Scientist: A tyrosine one place from the end of the target chain marks this site. The target is guanine nucleotide exchange factor for Rab-3A-like, from Clupeocephala.

Its sequence is: LLLLDSVLFAEFLSWKEAPSLDRSSAFISRVYREDIGPCLSFTCSELSQSVQCAVENNSLTIEPVAMSSLHTVKALECGGPNKCALSGMSRPCRHRIKLGDKENYYYISPSSRARITAVCNFFTYI

The starting minibinder is: SKEEEEELTELIYMLMRLKLRAYRMIKVYKQRGENKKYNKTAKKIKKDAKNVLKKLRKDGFKVTEEQLELIDDYMEEIEFILDKPEEFLEKQNQ

Co-folded model of the target and the binder:
């Protein structure tokens, strides 16, 4: 991370005049390349891209999984109560995400949830 | 002044970006533990965060109470994630 670089400050000021998530701005392009993209880079690359799009469009939802439904995995559910859809790792997954208008649910691990939440909070703040 | 407010805002955003980098280190930790690469990168992230904090203190910015709380929370979280990743992950399961 380059701190107090005059070029970085100019990129920030230019972006601040008309804030948006559009990657045409140098400031946002750099933040995506260096921070947001790597934070949302999960093992399943296609799902990772879909998650990034849903976060950008404010259409991602995260919900806990009811204990009564932990024993049934339906055709529209990916991953499972013990397998993270994003990382492919065998982990307890007590949350699932839904991406925009799609009906599929994806079980996610606590670490994947934490990373997604951190990016969502970043977008809410800026 | 306007310039001071803009510089303060950029420094806060730099801390937020360093927080995202700390969260990314969860992936590194889960894959390979606290190996030499993890320790080196974690030290750099913490050093960069401390340098931002030093600039915030030295430049005499007029920091609101809300901004001060945010800065303190970010610093505490960055250090918690990087220094105690298993403890952090256990709290995420709750």
């Amino acid at each position: 991370l380059l701190l107090l670089d005059s070029v970085l400050f100019a990129e920030f000021l230019s972006w601040k005049e008309a804030p948006s998530l559009d990657r045409s701005s140098a400031f946002i392009s750099r933040v995506y390349r260096e921070d947001i993209g790597p934070c949302l880079s999960f093992t399943c690359s296609e799902l990772s891209q879909s998650v990034q799009c849903a976060v950008e469009n404010n259409s991602l939802t995260i919900e806990p999984v009811a204990m009564s439904s932990l024993h049934t995995v339906k055709a529209l559910e990916c991953g499972g109560p013990n397998k993270c859809a994003l990382s492919g790792m065998s982990r307890p997954c007590r949350h699932r995400i839904k991406l925009g208008d799609k009906e599929n649910y994806y079980y996610i691990s606590p670490s994947s949830r934490a990373r997604i939440t951190a990016v969502c909070n970043f977008f809410t703040y800026i | 002044s306007k310039e001071e407010e803009e510089e303060l805002t950029e420094l806060i955003y730099m801390l937020m970006r360093l927080k995202l980098r700390a969260y990314r280190m969860i992936k590194v930790y889960k894959q390979r533990g606290e190996n030499k690469k993890y320790n080196k990168t974690a030290k750099k992230i913490k050093k960069d965060a401390k340098n931002v904090l030093k600039k915030l203190r030295k430049d005499g910015f007029k920091v609101t109470e809300e901004q001060l709380e945010l800065i303190d929370d970010y610093m505490e979280e960055i250090e918690f994630i990087l220094d105690k990743p298993e403890e952090f992950l256990e709290k995420q399961n709750q």

How do they meet?

Colleague: That tyrosine, Y125, forms a hydrophobic surface with the target's F12 and F122, beside the acidic E34 and D35. The binder's first helix runs across both. All structures and binding outcomes here come from computer prediction, not measurement.

Scientist: What does K55Q do in the binder's second helix?

Colleague: The mutant is predicted to bind more weakly, so K55 stays. Lysine rests against the target's L4, whereas glutamine meets L1, perhaps a less useful contact.

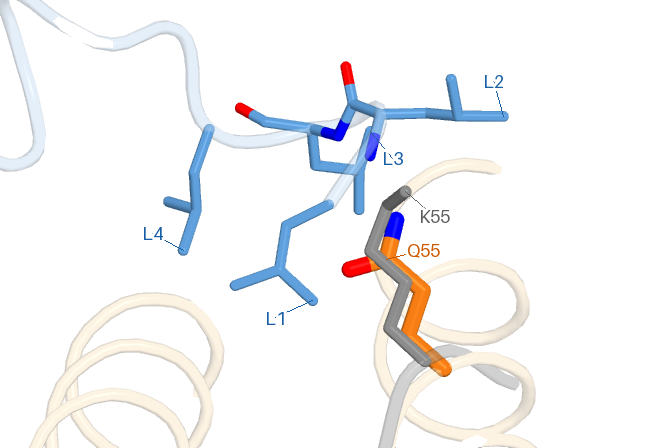
K55Q is shown near target L1 and L4, with the old side chain gray, the new one orange and target residues blue. Dashes in these pictures mark polar contacts in a single prediction; the text goes by what most predictions agree on, which may be fewer bonds.

Scientist: And E10I with R17H, in the first helix?

Colleague: Predicted binding is far weaker, with no reliable placement on the target. In the current lead, E10 touches target F9 and F12, while R17 makes salt bridges to target E34 and D35. Shorter, mostly neutral histidine probably cannot replace those bridges, though either mutation could be responsible.

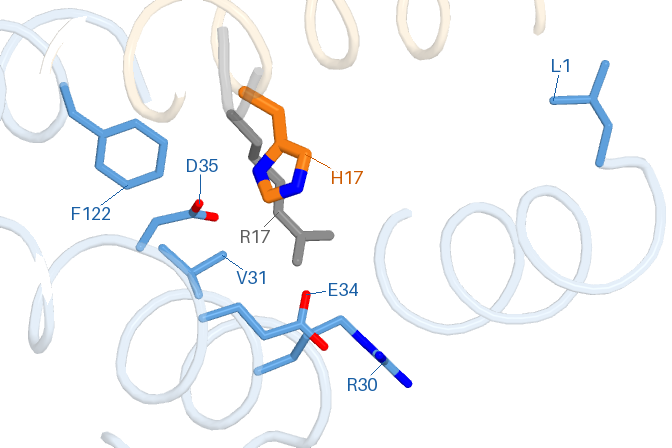
R17H is shown with target V31, E34 and D35.

Scientist: What about R24L in the first helix and E76K in the third?

Colleague: This pair is also predicted to bind far more weakly. R24 lies against target P38 and hydrogen-bonds to the backbone of target E34, while E76 has no consistent partner. Leucine cannot make that bond, but without a dependable complex the cause stays uncertain.

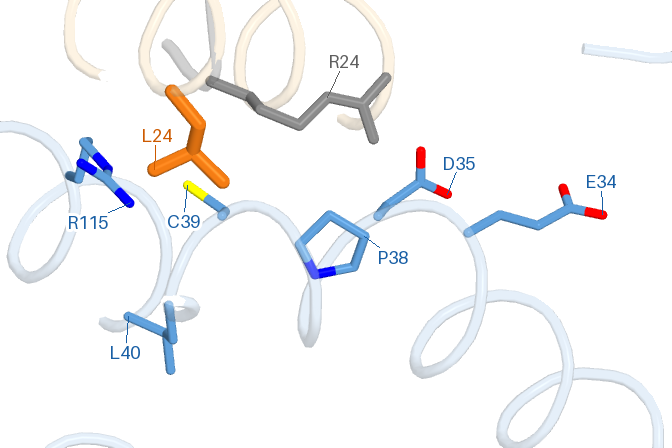
R24L is shown with target E34 and P38.

Scientist: Suppose R24L comes with Y13N and K27L?

Colleague: Again the mutant is predicted to bind far more weakly, and its position is unresolved. Y13 normally nestles among target F12, W15, Y125 and I126, and K27 hydrogen-bonds to the backbone of target S41. Small, polar asparagine may suit that greasy pocket poorly, and both leucines remove hydrogen-bond donors.

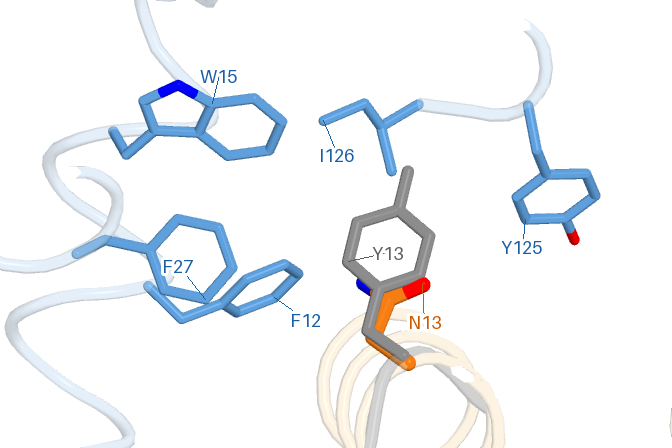
Y13N is shown with target F12, W15, Y125 and I126.

Scientist: How does E6D fare, early in the first helix?

Colleague: It is predicted to bind more tightly and becomes the current lead. Glutamate touches only target L13. Aspartate also meets F9 and forms a salt bridge with K16, so the shorter side chain may position its charge better here. Elsewhere, binder K30 gains a hydrogen bond to target S111.

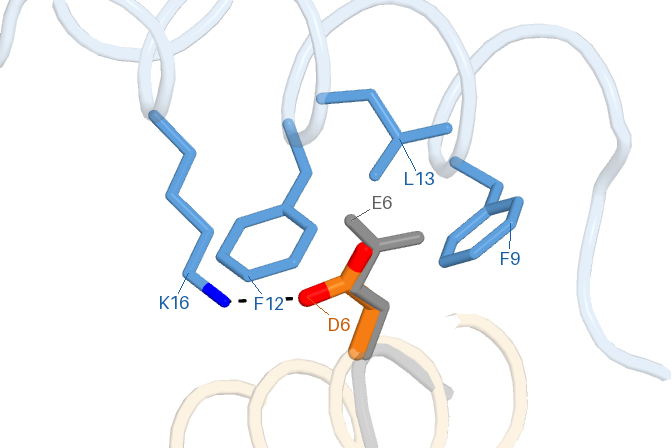
E6D is shown with target F9, L13 and K16.

Scientist: What if D6E reverses that, alongside Y13V?

Colleague: Binding is predicted to be weaker than for the current lead. Glutamate keeps target L13 but loses F9 and the K16 bridge. Valine retains target Y125 while exchanging F12, W15 and I126 for F27 and F122. This pair alone cannot tell us which matters.

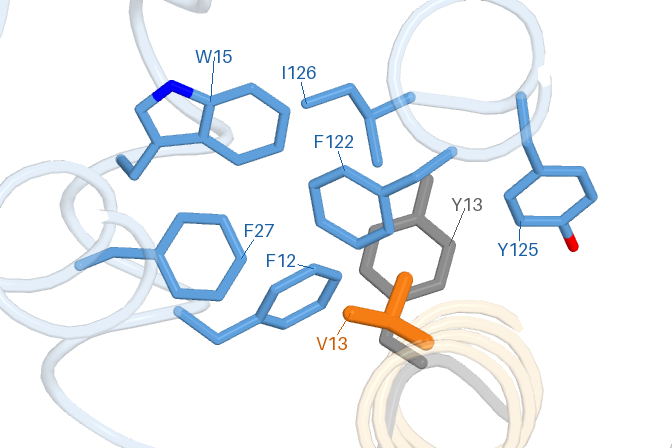
Y13V is shown with target F12, F27, F122 and Y125.

Scientist: And I12V, also in the first helix?

Colleague: That mutant is predicted to bind more weakly. Both side chains touch target Y125, but valine is a carbon smaller and may cover the ring less well. Binder K30 also loses its bond to target S111.

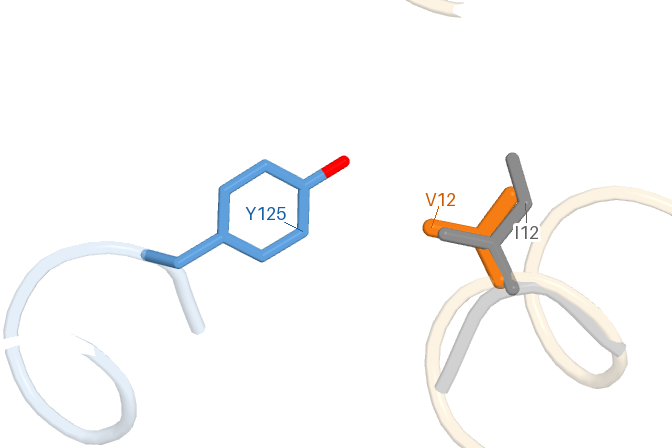
I12V is shown beside target Y125.

Scientist: What does Y13V do by itself?

Colleague: Predicted binding is about unchanged, and the current lead stays. Valine again settles against target F27, F122 and Y125, so a smaller hydrophobic residue seems adequate. That points to D6E as the likely cost in the earlier pair.

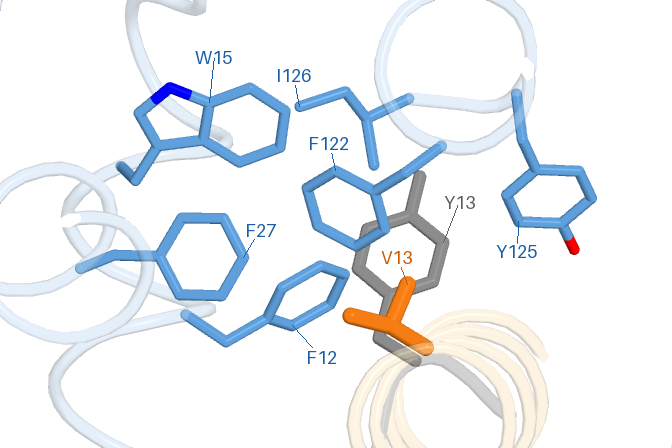
Y13V is shown among target W15, F27, F122 and Y125.

Scientist: How about L20Q, midway along the first helix?

Colleague: It is predicted to bind far more weakly, with no trustworthy bound arrangement. L20 sits against target D35, A118, V119 and F122. Burying a polar amide on that largely nonpolar surface is probably costly, and here a single mutation accounts for the loss.

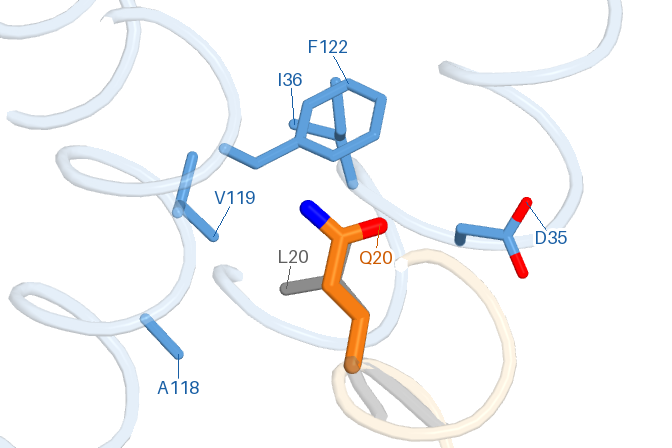
L20Q is shown with target A118, V119 and F122.

Scientist: What comes of E10F with Y23L, on the same helix?

Colleague: The mutant is predicted to bind more tightly, so both join the current lead. F10 keeps target F9 and F12 and adds L8, plausibly suiting these hydrophobic neighbors better than a carboxylate does. L23 keeps target A114 and R115 but releases A118. Neither mutation can take sole credit.

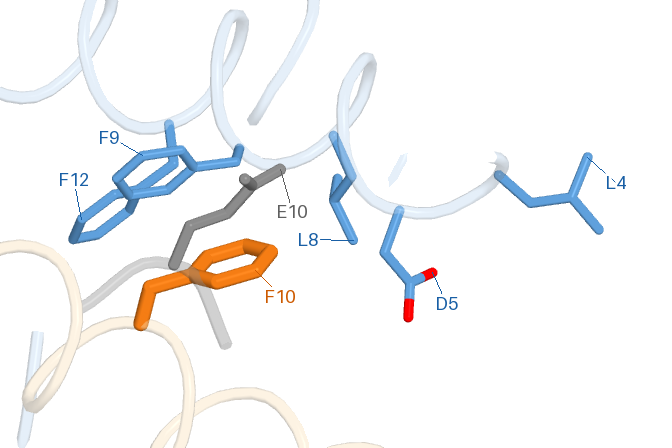
E10F is shown with target L8, F9 and F12.

Scientist: And D6E, F10E and Y13R together?

Colleague: Far weaker binding is predicted, and no convincing complex emerges. In the current lead, D6 pairs with target K16, F10 covers the patch around target F9, and Y13 now meets target F27, V31 and F122. Putting charges at two hydrophobic contacts is a likely explanation.

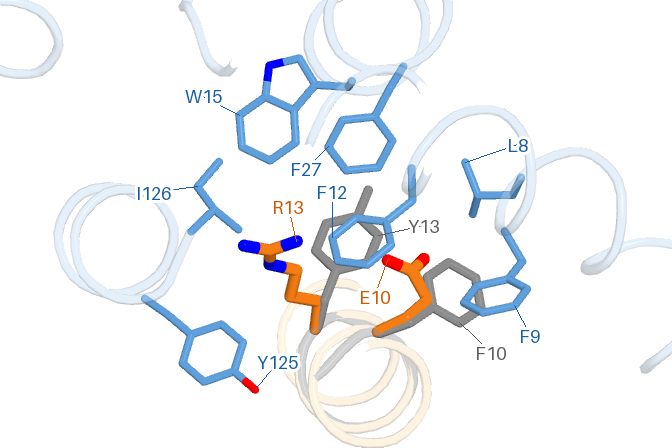
Y13R and F10E are shown with target L8, F9, F12, F27 and Y125.

Scientist: What about T9L and L23W, with L70I in the third helix?

Colleague: This mutant is predicted to bind far more weakly. T9 touches target F12 and has a backbone hydrogen bond with Y125, whereas leucine only grazes them. W23 trades target R115 for A118, and I70 loses hold of target Y125. The binder's fourth helix sheds contacts too, so the damage may be spread out.

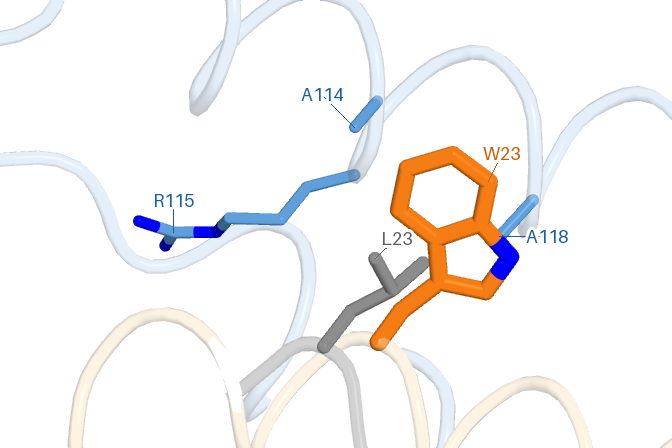
L23W is shown with target A114, R115 and A118.

Scientist: How do T9I, Y13I and K30W fare, all in the first helix?

Colleague: Together they are predicted to bind more tightly, and all enter the current lead. I9 keeps target F12, while I13 fits among target F12, F122, Y125 and I126. W30 has no lasting contact, but removes a positive charge near target R91. Better packing or reduced repulsion could each contribute.

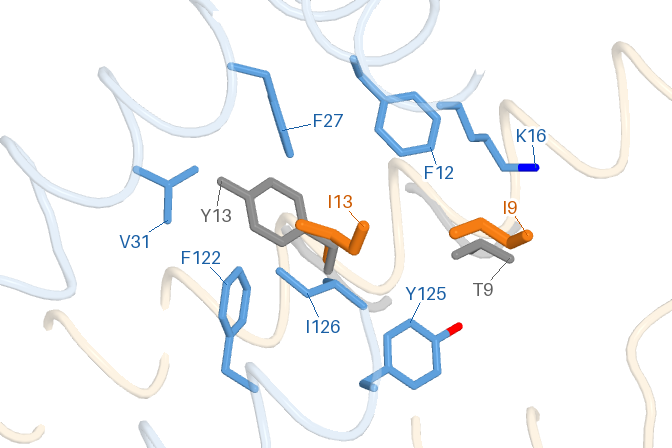
Y13I and T9I are shown with target F12, F122, Y125 and I126.

Scientist: And D6E with Y74H and E86D, in the first, third and fourth helices?

Colleague: Predicted binding hardly moves, so none is kept. E6 still touches target L13 and K16, without the salt bridge. H74 loses a faint contact with target N121, and D86 loses a bridge to target R91. The contacts don't explain why this costs so little.

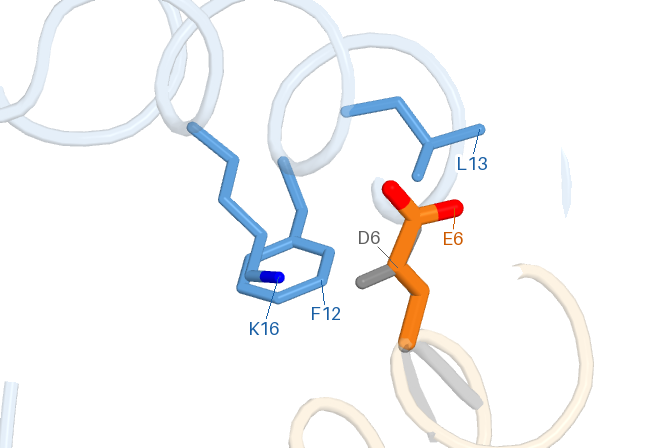
D6E is shown with target L13 and K16.

Scientist: What happens with D6W, R24W and Q31Y along the first helix?

Colleague: The mutant is predicted to bind about as tightly as the current lead, which stays. W6 gives up the bridge to target K16 but adds F12. W24 leans on target P38 as arginine does, and Y31 reaches beyond target M89 to R91 and S111. New contacts may offset those lost.

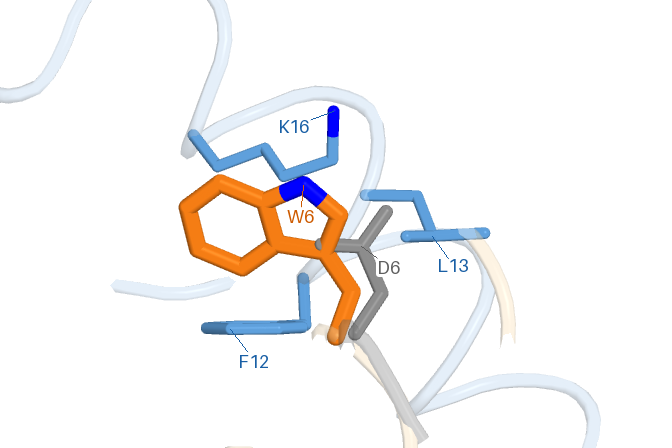
D6W is shown with target F12, L13 and K16.

Scientist: And K27Q, late in that helix?

Colleague: There is no real change in predicted binding, and K27 remains. Lysine hydrogen-bonds to the backbone of target P38 and S41, but lies near the positive R115. Neutral glutamine instead bonds to target S111, S112 and R115, apparently an even trade.

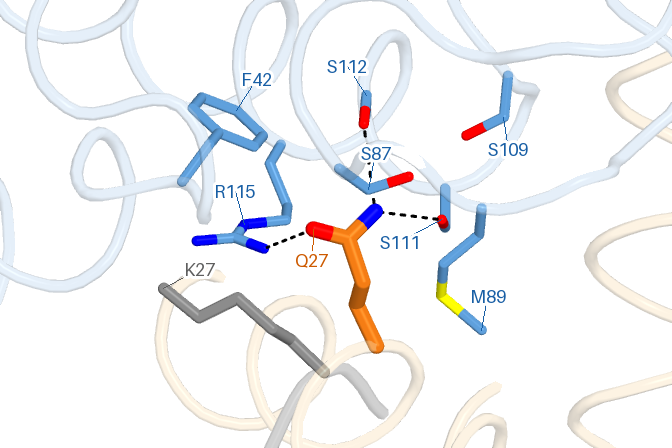
K27Q is shown with target S87, S111, S112 and R115.

Scientist: Which design comes out best overall?

Colleague: The current lead, carrying E6D, T9I, E10F, Y13I, Y23L and K30W, is predicted to bind far more tightly than the starting binder.

Its sequence is: SKEEEDELIFLIIMLMRLKLRALRMIKVYWQRGENKKYNKTAKKIKKDAKNVLKKLRKDGFKVTEEQLELIDDYMEEIEFILDKPEEFLEKQNQ

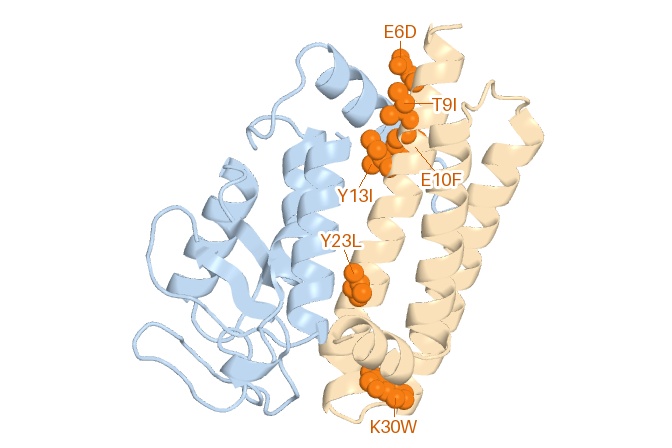
The whole final complex is shown with the target pale blue, the binder pale orange and side chains that differ from the start as orange spheres.

Scientist: So what does this target want from a binder?

Colleague: The predictions favor a helix with a hydrophobic face: F10 against target L8, F9 and F12, I12 and I13 around target Y125, and L20 against target A118, V119 and F122. Single mutations support keeping leucine at binder position 20 and isoleucine at 12, while 13 accepts tyrosine, valine or isoleucine.

Beside that face, the favored designs retain R17 and R21 opposite target E34 and D35. Aspartate at binder position 6 helps early on, though its bridge to target K16 looks dispensable in later combinations. Binder position 27 takes lysine or glutamine, both hydrogen-bond donors, and 24 can take tryptophan as well as arginine.

The predictions argue against a polar residue at binder position 20 or a smaller one at 12. Less certainly, because these mutations come in groups, they also disfavor asparagine or arginine at 13, histidine at 17 and leucine at 24.